Designing a nanobody against a DUF192 domain protein

The target is a DUF192 domain-containing protein from the Terrabacteria group: MKATNFTRKTVLAQQVRTAFSFAERLVGLICTADFRTGMGLLLVPCSSIHTWFMRYPIDVIFLDRDDRVLKVAHSVPPFRLGPVVRGATKALELPAGVCRATGTEIDDVIEFTFEE

The starting binder is a nanobody (VHH): QVQLVESGGGSVQPGESLRLSCQASGRIFDKYSMAWYRQAPGKQRELVARIATDGSALYGDSAWGRFTISRDNTRNTVYLQMTSLNVEDTAVYYCNGKYWDDSSPNPLLNYWGRGTQVTVSS

Structure prediction before any mutation:
Amino acid sequence: MKATNFTRKTVLAQQVRTAFSFAERLVGLICTADFRTGMGLLLVPCSSIHTWFMRYPIDVIFLDRDDRVLKVAHSVPPFRLGPVVRGATKALELPAGVCRATGTEIDDVIEFTFEE
Amino acid sequence: QVQLVESGGGSVQPGESLRLSCQASGRIFDKYSMAWYRQAPGKQRELVARIATDGSALYGDSAWGRFTISRDNTRNTVYLQMTSLNVEDTAVYYCNGKYWDDSSPNPLLNYWGRGTQVTVSS
């Protein structure tokens, strides 16, 4: 699954994995050693994230039901528990720096497309 | 399961208008984010317009100022009013519906119509 910032005309990730089950959402990126530019993880449902046992910082985008950006957390370090983001139904985790490089801001709209 | 059926395509001359319709079969149309995409020959499919569940609309660069997306939840229909058409608007236009159903093991519901041809030629 590909994620783009439709508002800014930028690509956020070419390869987005999804985490739908409770176990997948809880694990997140803990077991992912190699989280590079072009990769992403979408947590559904999600209104809060944690970085416990993470080995690297990440960017996090919180989205509402229509994939509108509610909050951008830049370079969230390991061993943090984020607050609940009101109205968020999903969280997109990206390598640190992607949101700054793409100019992603609150109220931007994210488009998720399946690769052909 | 939802089926999407486009109509209103056809052949027109530059400067003319068309209105595309997309009829959805299904019970929860009002929960769907609806969109129009298009694909011209030899080009990638591109987003033309999207209308959110709250009725707010977004437009791609190709549609700006010329096209209007709207929805009628009582008729389960989304529309694309196209004006000032030019040859570059020639494409197959696709209706898309997306719904994040967080009560499902596969929460993303993503449906496509078969498409309707729009041809603009002098």
């Amino acid at each position: 699954m590909k994620a783009t910032n439709f508002t800014r005309k930028t690509v956020l990730a070419q390869q987005v994995r999804t985490a739908f089950s409770f176990a997948e959402r809880l694990v997140g990126l803990i077991c992912t050693a190699d989280f590079r530019t072009g990769m992403g993880l979408l947590l559904v449902p999600c209104s809060s994230i944690h970085t416990w046992f993470m080995r690297y910082p990440i960017d996090v985008i919180f989205l509402d039901r229509d994939d509108r950006v509610l909050k951008v957390a830049h370079s969230v370090p390991p061993f943090r528990l984020g607050p609940v983001v009101r109205g968020a139904t999903k969280a997109l985790e990206l390598p640190a720096g992607v949101c700054r490089a793409t100019g992603t801001e609150i109220d931007d709209v994210i488009e998720f497309t399946f690769e052909e | 399961q939802v089926q999407l059926v486009e109509s209103g395509g056809g052949s027109v001359q530059p400067g003319e208008s068309l209105r595309l319709s997309c009829q959805a079969s299904g019970r929860i149309f009002d929960k769907y984010s609806m969109a129009w995409y298009r694909q011209a020959p030899g080009k990638q499919r591109e987003l033309v317009a999207r209308i959110a569940t709250d009725g707010s609309a977004l437009y791609g660069d190709s549609a700006w100022g010329r096209f209007t997306i709207s929805r009628d939840n009582t008729r389960n229909t989304v529309y694309l009013q196209m004006t000032s058409l030019n040859v570059e608007d020639t494409a197959v236009y696709y209706c898309n519906g997306k719904y994040w159903d967080d009560s499902s093991p596969n929460p993303l519901l993503n449906y496509w119509g078969r498409g309707t041809q729009v041809t603009v030629s002098s």

The target site combines strand residues, including Lys9, Thr18, Val44, Asp67, Arg68, Val109 and Phe112, with loop residues such as Phe6, Phe20, Arg65, Asp66 and Phe114. All structures and binding effects here come from computation, not from experiments. Numbering runs sequentially along each chain, with no antibody scheme. Every mutation is in the nanobody, and each mutant is made from and compared with the working design, the best so far.

What does S104T do in CDR3? The starting design has no reliable pose, so Ser104 has no known partner. Result: Predicted binding is unchanged, and the pose remains uncertain.

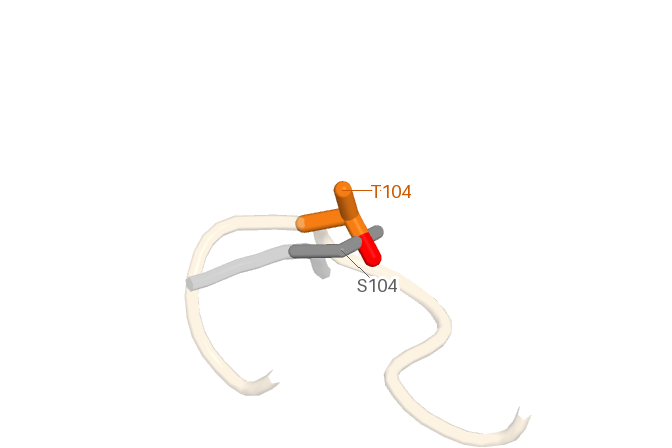
S104T, with no target residue close enough to draw; close-ups show old side chains in gray, new ones in orange and target residues in blue. Here and below, any dashes link polar atoms that lie close in one sampled model; the text counts only contacts that most of the models share.

What about L58V, which shortens a CDR2 leucine whose contacts are likewise unknown? Result: The mutant ranks about the same, still without a trustworthy pose.

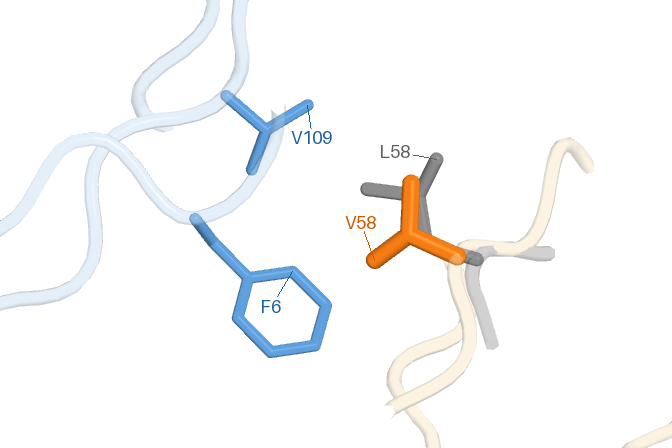
L58V with the target's Phe6 and Val109.

How does S56R fare, replacing an unplaced CDR2 serine with a long, positive side chain? Result: Predicted binding is improved, and S56R enters the working design. A pose emerges, with Arg56 against the target's Arg68. Arginines can stack despite their like charges, which may explain the gain.

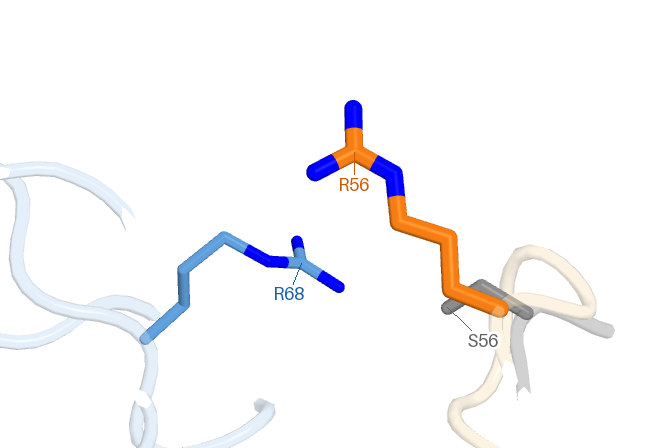
S56R with the target's Arg68.

What follows from S33I in CDR1 with N110D in CDR3? Ser33 only grazes the target's Asp66, and Asn110 its Phe114. Result: The mutant comes out far ahead in the prediction, and both mutations are kept. Ile33 packs against Asp66 and Asp110 against Phe114. The binder's Arg50 gains a hydrogen bond to the Asp66 backbone and contact with Val109, and its Trp100 meets Asp67, although its Pro107 leaves Phe20. A closer fit around Asp66 may be responsible, but this mutant cannot separate the two mutations.

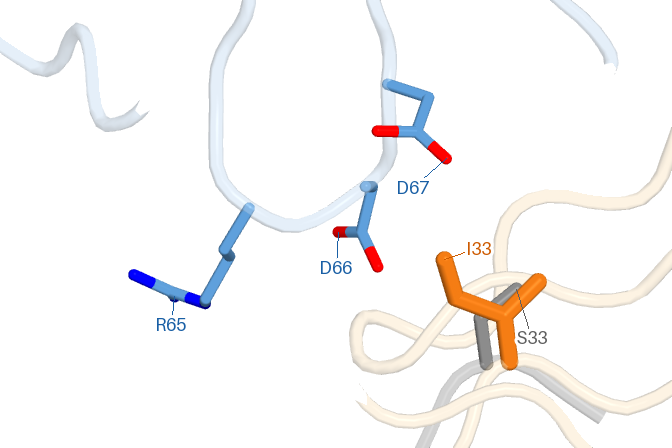
S33I with the target's Arg65, Asp66 and Asp67.

How does CDR3 take S104D with P107G? Ser104 brushes the target's Phe20, and Pro107 rests on its Val44. Result: Predicted binding is reduced. Both new residues hardly reach Phe20, and the Val44 contact goes. The binder's Asp102 and Pro105 also leave Pro45 and Phe20, though its Trp100 gains Met1. Flexible glycine in place of rigid proline may loosen the loop.

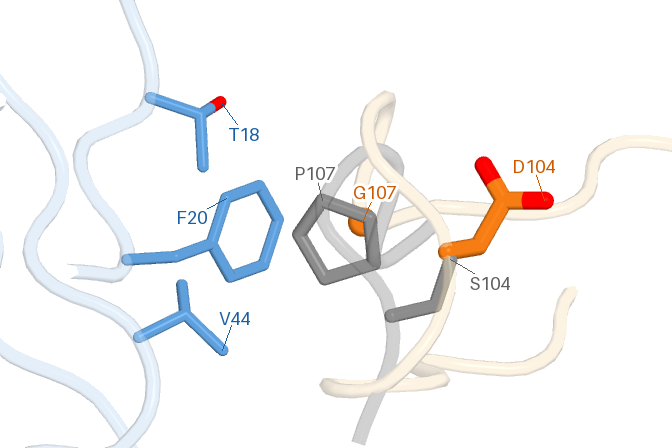
P107G and S104D with the target's Thr18, Phe20 and Val44.

What if A52H in CDR2 joins D102V in CDR3? Ala52 lies against the target's Asp66, and Asp102 against its Pro45. Result: The mutant ranks lower. Both contacts persist, His52 also reaches Val109, and the binder's Arg50 forms a salt bridge with Asp67. These added contacts leave the drop unexplained.

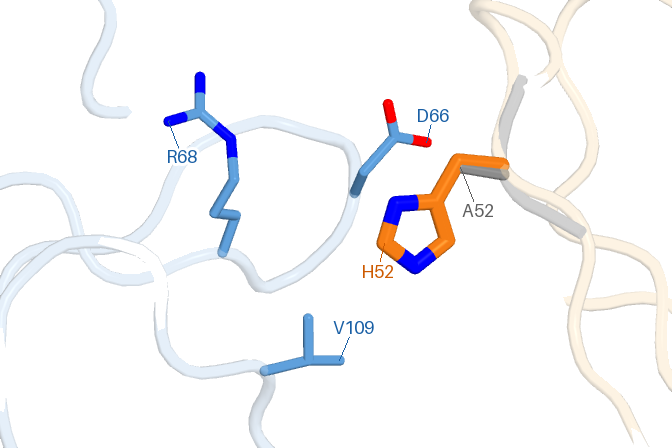
A52H with the target's Asp66, Arg68 and Val109.

What comes of Y59R in CDR2 with S104N? Tyr59 and Ser104 only skim the target's Phe6 and Phe20, respectively. Result: The predicted effect is neutral. The replacements are just as loosely engaged, suggesting that both positions are peripheral.

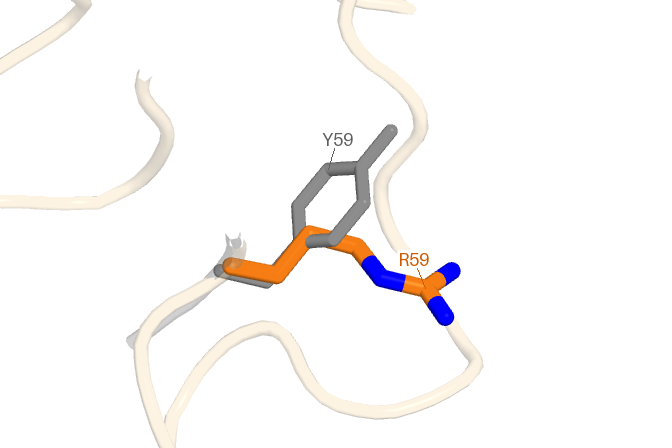
Y59R, with no target residue near enough to show.

How about T53N in CDR2 with S103M in CDR3? Thr53 packs against the target's Asp66 and hydrogen-bonds to it through both backbone and side chain, while Ser103 scarcely meets Phe20. Result: Predicted binding is sharply reduced. Asn53 retains only the backbone bond to Asp66 and leans on Arg65, while Met103 stays marginal. Losing threonine's fit is the likelier cause, though neither mutation is tested alone.

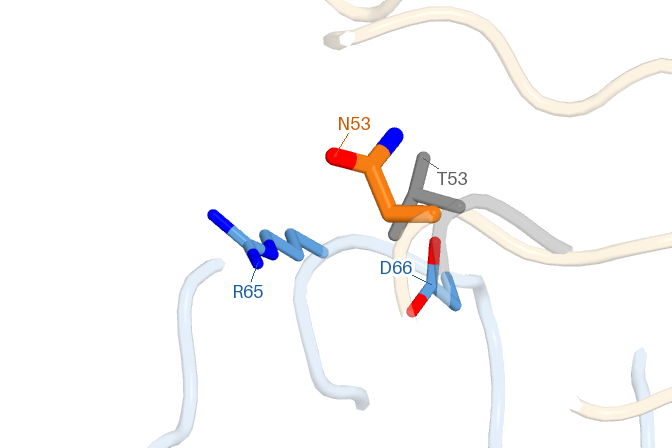
T53N with the target's Arg65 and Asp66.

What is the effect of L58G with P105R in CDR3? Leu58 packs against the target's Phe6 and Val109, and Pro105 against its Phe20. Result: The pair is expected to help, and both join the working design. Gly58 makes only glancing contact with Phe6, as Arg105 does with Thr18 and Phe20, while the binder's Arg50 now lies against Phe6. Removing leucine may make room for Arg50, but the credit cannot be divided.

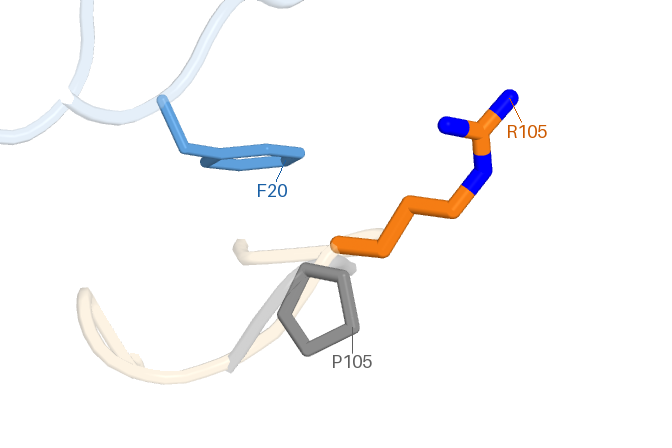
P105R with the target's Phe20.

Where does Y59W with L108V in CDR3 lead? Tyr59 grazes the target's Phe6, and Leu108 sits against its Phe114. Result: The mutant comes out behind in the prediction. Trp59 brushes Phe6 and Lys9, and Val108 retains Phe114. The binder's Lys98 gains a hydrogen bond to the Phe112 backbone, but its Asp61 loses a salt bridge with Lys9, which may cost more.

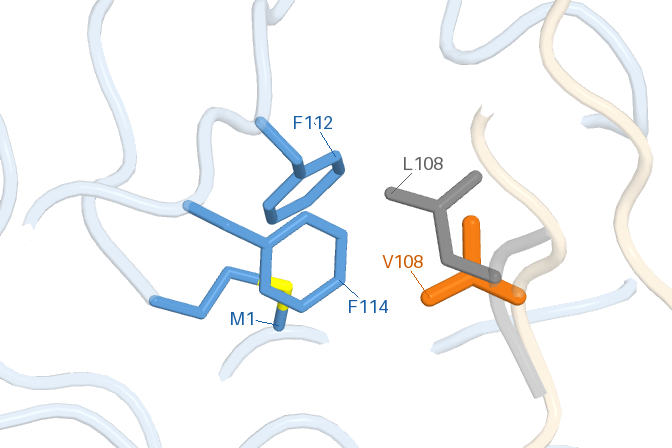
L108V with the target's Met1, Phe112 and Phe114.

What does S104T do in this background, where Ser104 lightly touches the target's Phe20? Result: Predicted binding is unchanged. Thr104 is equally distant, so its extra methyl probably has little to press against.

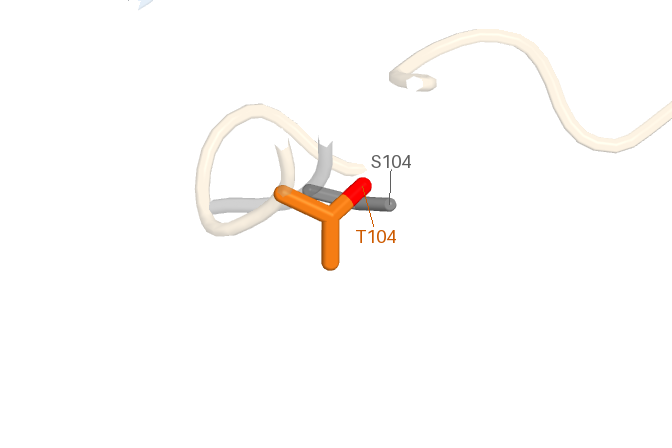
S104T, with no target residue within drawing range.

What about D54S in CDR2? Asp54 forms a salt bridge with the target's Arg68 but also lies near its negative Asp66. Result: The mutant ranks about level. Ser54 merely grazes Asp66, so losing an attraction and a repulsion together may cancel out.

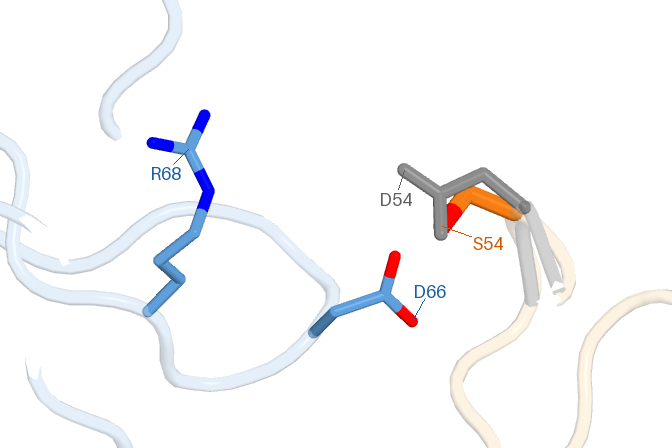
D54S with the target's Asp66 and Arg68.

How does L108F fare, putting an aromatic ring where leucine meets the target's Phe114? Result: The predicted effect is negative. Phe108 reaches Met1, Phe112 and Phe114, and the binder's Trp100 gains Val44. The contacts offer no clear reason, but with valine also in a lower-ranked mutant, leucine's size and shape may fit best.

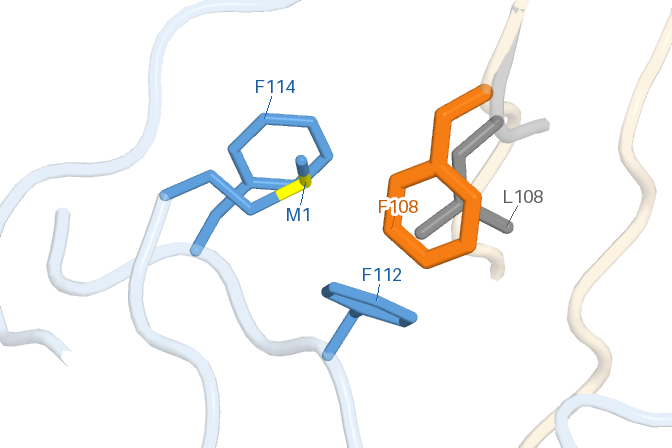
L108F with the target's Met1, Phe112 and Phe114.

What happens with I33S, which restores the original serine where Ile33 packs against the target's Asp66? Result: The mutant ranks far lower. Ser33 hardly reaches Asp66, and the salt bridge from the binder's Asp61 to Lys9 disappears. This single reversal shows that Ile33 matters to the prediction, probably by filling space beside Asp66 and steadying the pose.

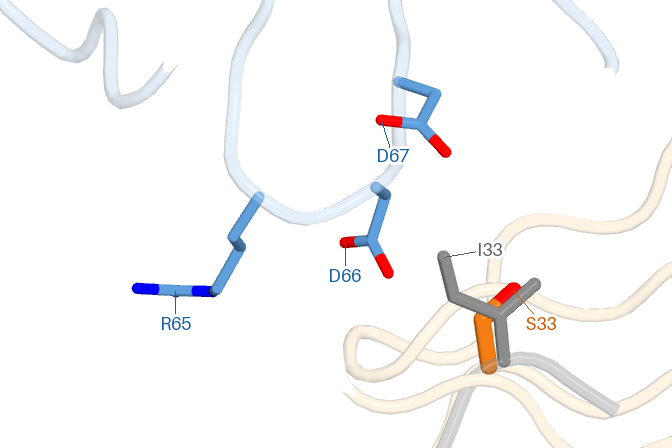
I33S with the target's Arg65, Asp66 and Asp67.

What does Y59R do alongside P107F? Tyr59 skims the target's Phe6, and Pro107 now rests on its Thr18 and Val44. Result: Predicted binding is reduced. Phe107 moves to Phe20, and Arg59 brushes Arg68. The binder's Asp61 trades Lys9 for a salt bridge with Arg68, its Ala63 meets Phe6, and its Thr53 stops packing against Asp66. Since Y59R appeared in a neutral mutant, P107F is the likelier cause.

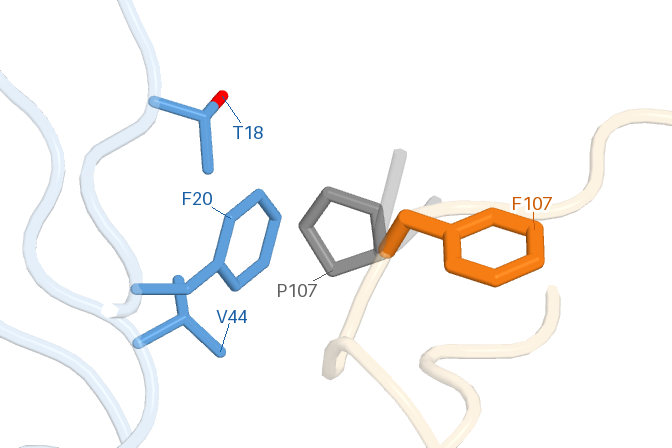
P107F with the target's Thr18, Phe20 and Val44.

How about I33N with D54E? Ile33 lies against the target's Asp66, and Asp54 sits near that residue while pairing with Arg68. Result: The mutant falls far behind in the prediction. Asn33 packs against Asp66 and hydrogen-bonds to it, and the binder's Trp100 gains Val44. Glu54 loses the salt bridge yet stays near Asp66's like charge. That may contribute, but the result also fits a need for nonpolar bulk at position 33 that a hydrogen bond cannot replace.

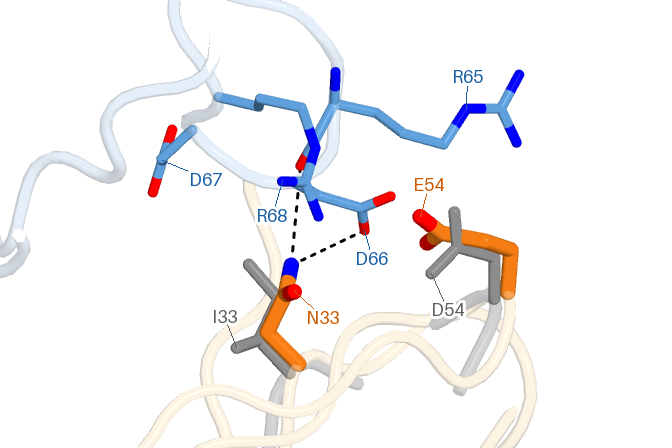
I33N and D54E with the target's Arg65, Asp66, Asp67 and Arg68.

What follows from P107R alone, replacing the proline on the target's Thr18 and Val44? Result: The mutation is expected to hurt. Arg107 leaves both for Phe20, while the binder's Trp100 picks up Val44. A long, charged side chain seems a poor substitute for the compact ring.

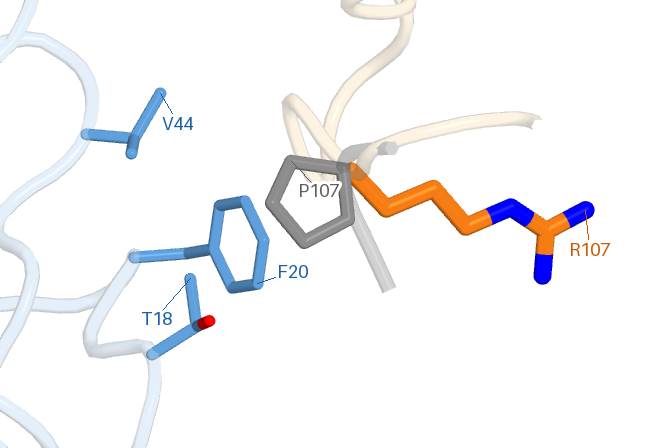
P107R with the target's Thr18, Phe20 and Val44.

And P107M, which offers the same Thr18 and Val44 a flexible, nonpolar side chain? Result: The mutant ranks lower. Met107 keeps both contacts and adds Phe20, but the binder's Asp102 loses the target's Pro45. Every mutant lacking Pro107 falls behind, suggesting that proline's hold on the loop's shape matters beyond its contacts.

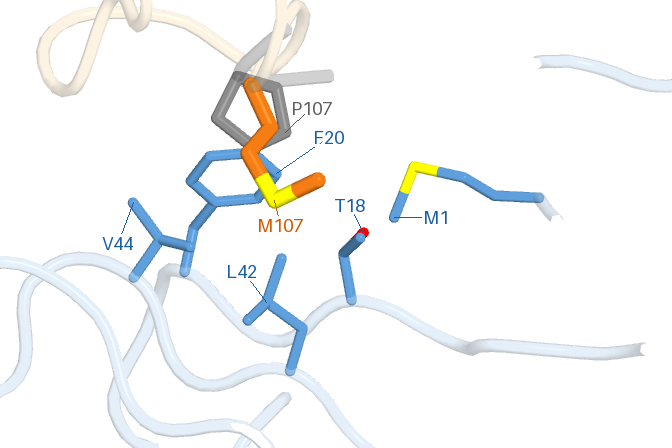
P107M with the target's Met1, Thr18, Phe20, Leu42 and Val44.

What comes of D54F with S104L? Asp54 sits between the target's Arg68 and Asp66, and Ser104 just brushes its Phe20. Result: Predicted binding is essentially unchanged. Phe54 gives up both charge interactions and packs against Arg65, while Leu104 remains marginal. Both positions appear tolerant.

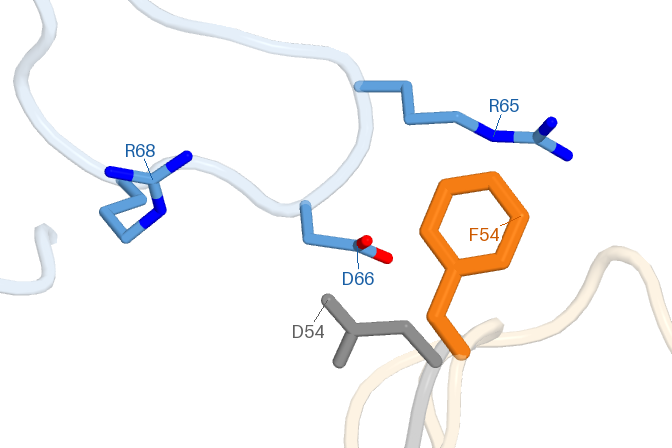
D54F with the target's Arg65, Asp66 and Arg68.

The best design overall carries S33I, S56R, L58G, P105R and N110D. It ranks far above the start, and its predicted interface is moderately confident. Its sequence is: QVQLVESGGGSVQPGESLRLSCQASGRIFDKYIMAWYRQAPGKQRELVARIATDGRAGYGDSAWGRFTISRDNTRNTVYLQMTSLNVEDTAVYYCNGKYWDDSSRNPLLDYWGRGTQVTVSS

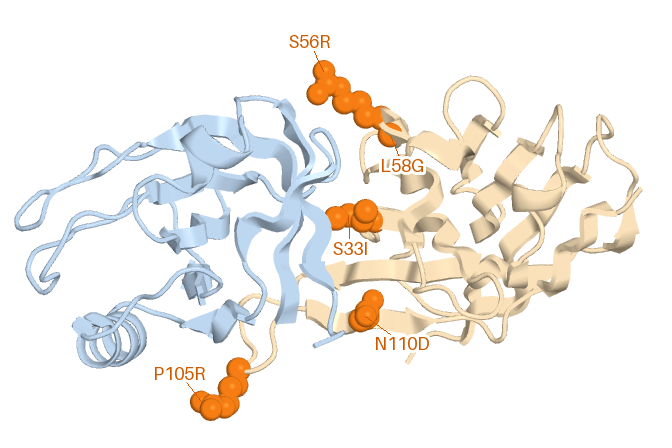
The final complex, with the target in pale blue, the binder in pale orange and side chains that differ from the start as orange spheres.

What does this target want from a binder? The predictions favor a close fit around its Asp66, with nonpolar Ile33, hydrogen-bonding Thr53 and small Ala52 against it, and Arg50 bonded to its backbone. They favor arginine at binder position 56 against the target's Arg68, and in CDR3, rigid Pro107 on Thr18 and Val44 and medium-sized Leu108 on Phe114. Gly58, Arg105 and Asp110 are supported only as members of pairs.

The modelled interface also rests on binder residues never mutated here. Trp100 lies against the target's Leu42, Asp67, Lys90 and Phe112, while in the framework Tyr37 hydrogen-bonds to Glu111, Leu47 meets Phe6 and Glu111, and Asp61 pairs with Lys9.

Binder positions 54 and 104 accept varied side chains with little predicted change. The predictions argue against small or polar residues at 33, replacing Pro107, resizing Leu108, and disturbing the Thr53 or Asp61 interactions. Extra contacts alone do not reliably improve predicted binding.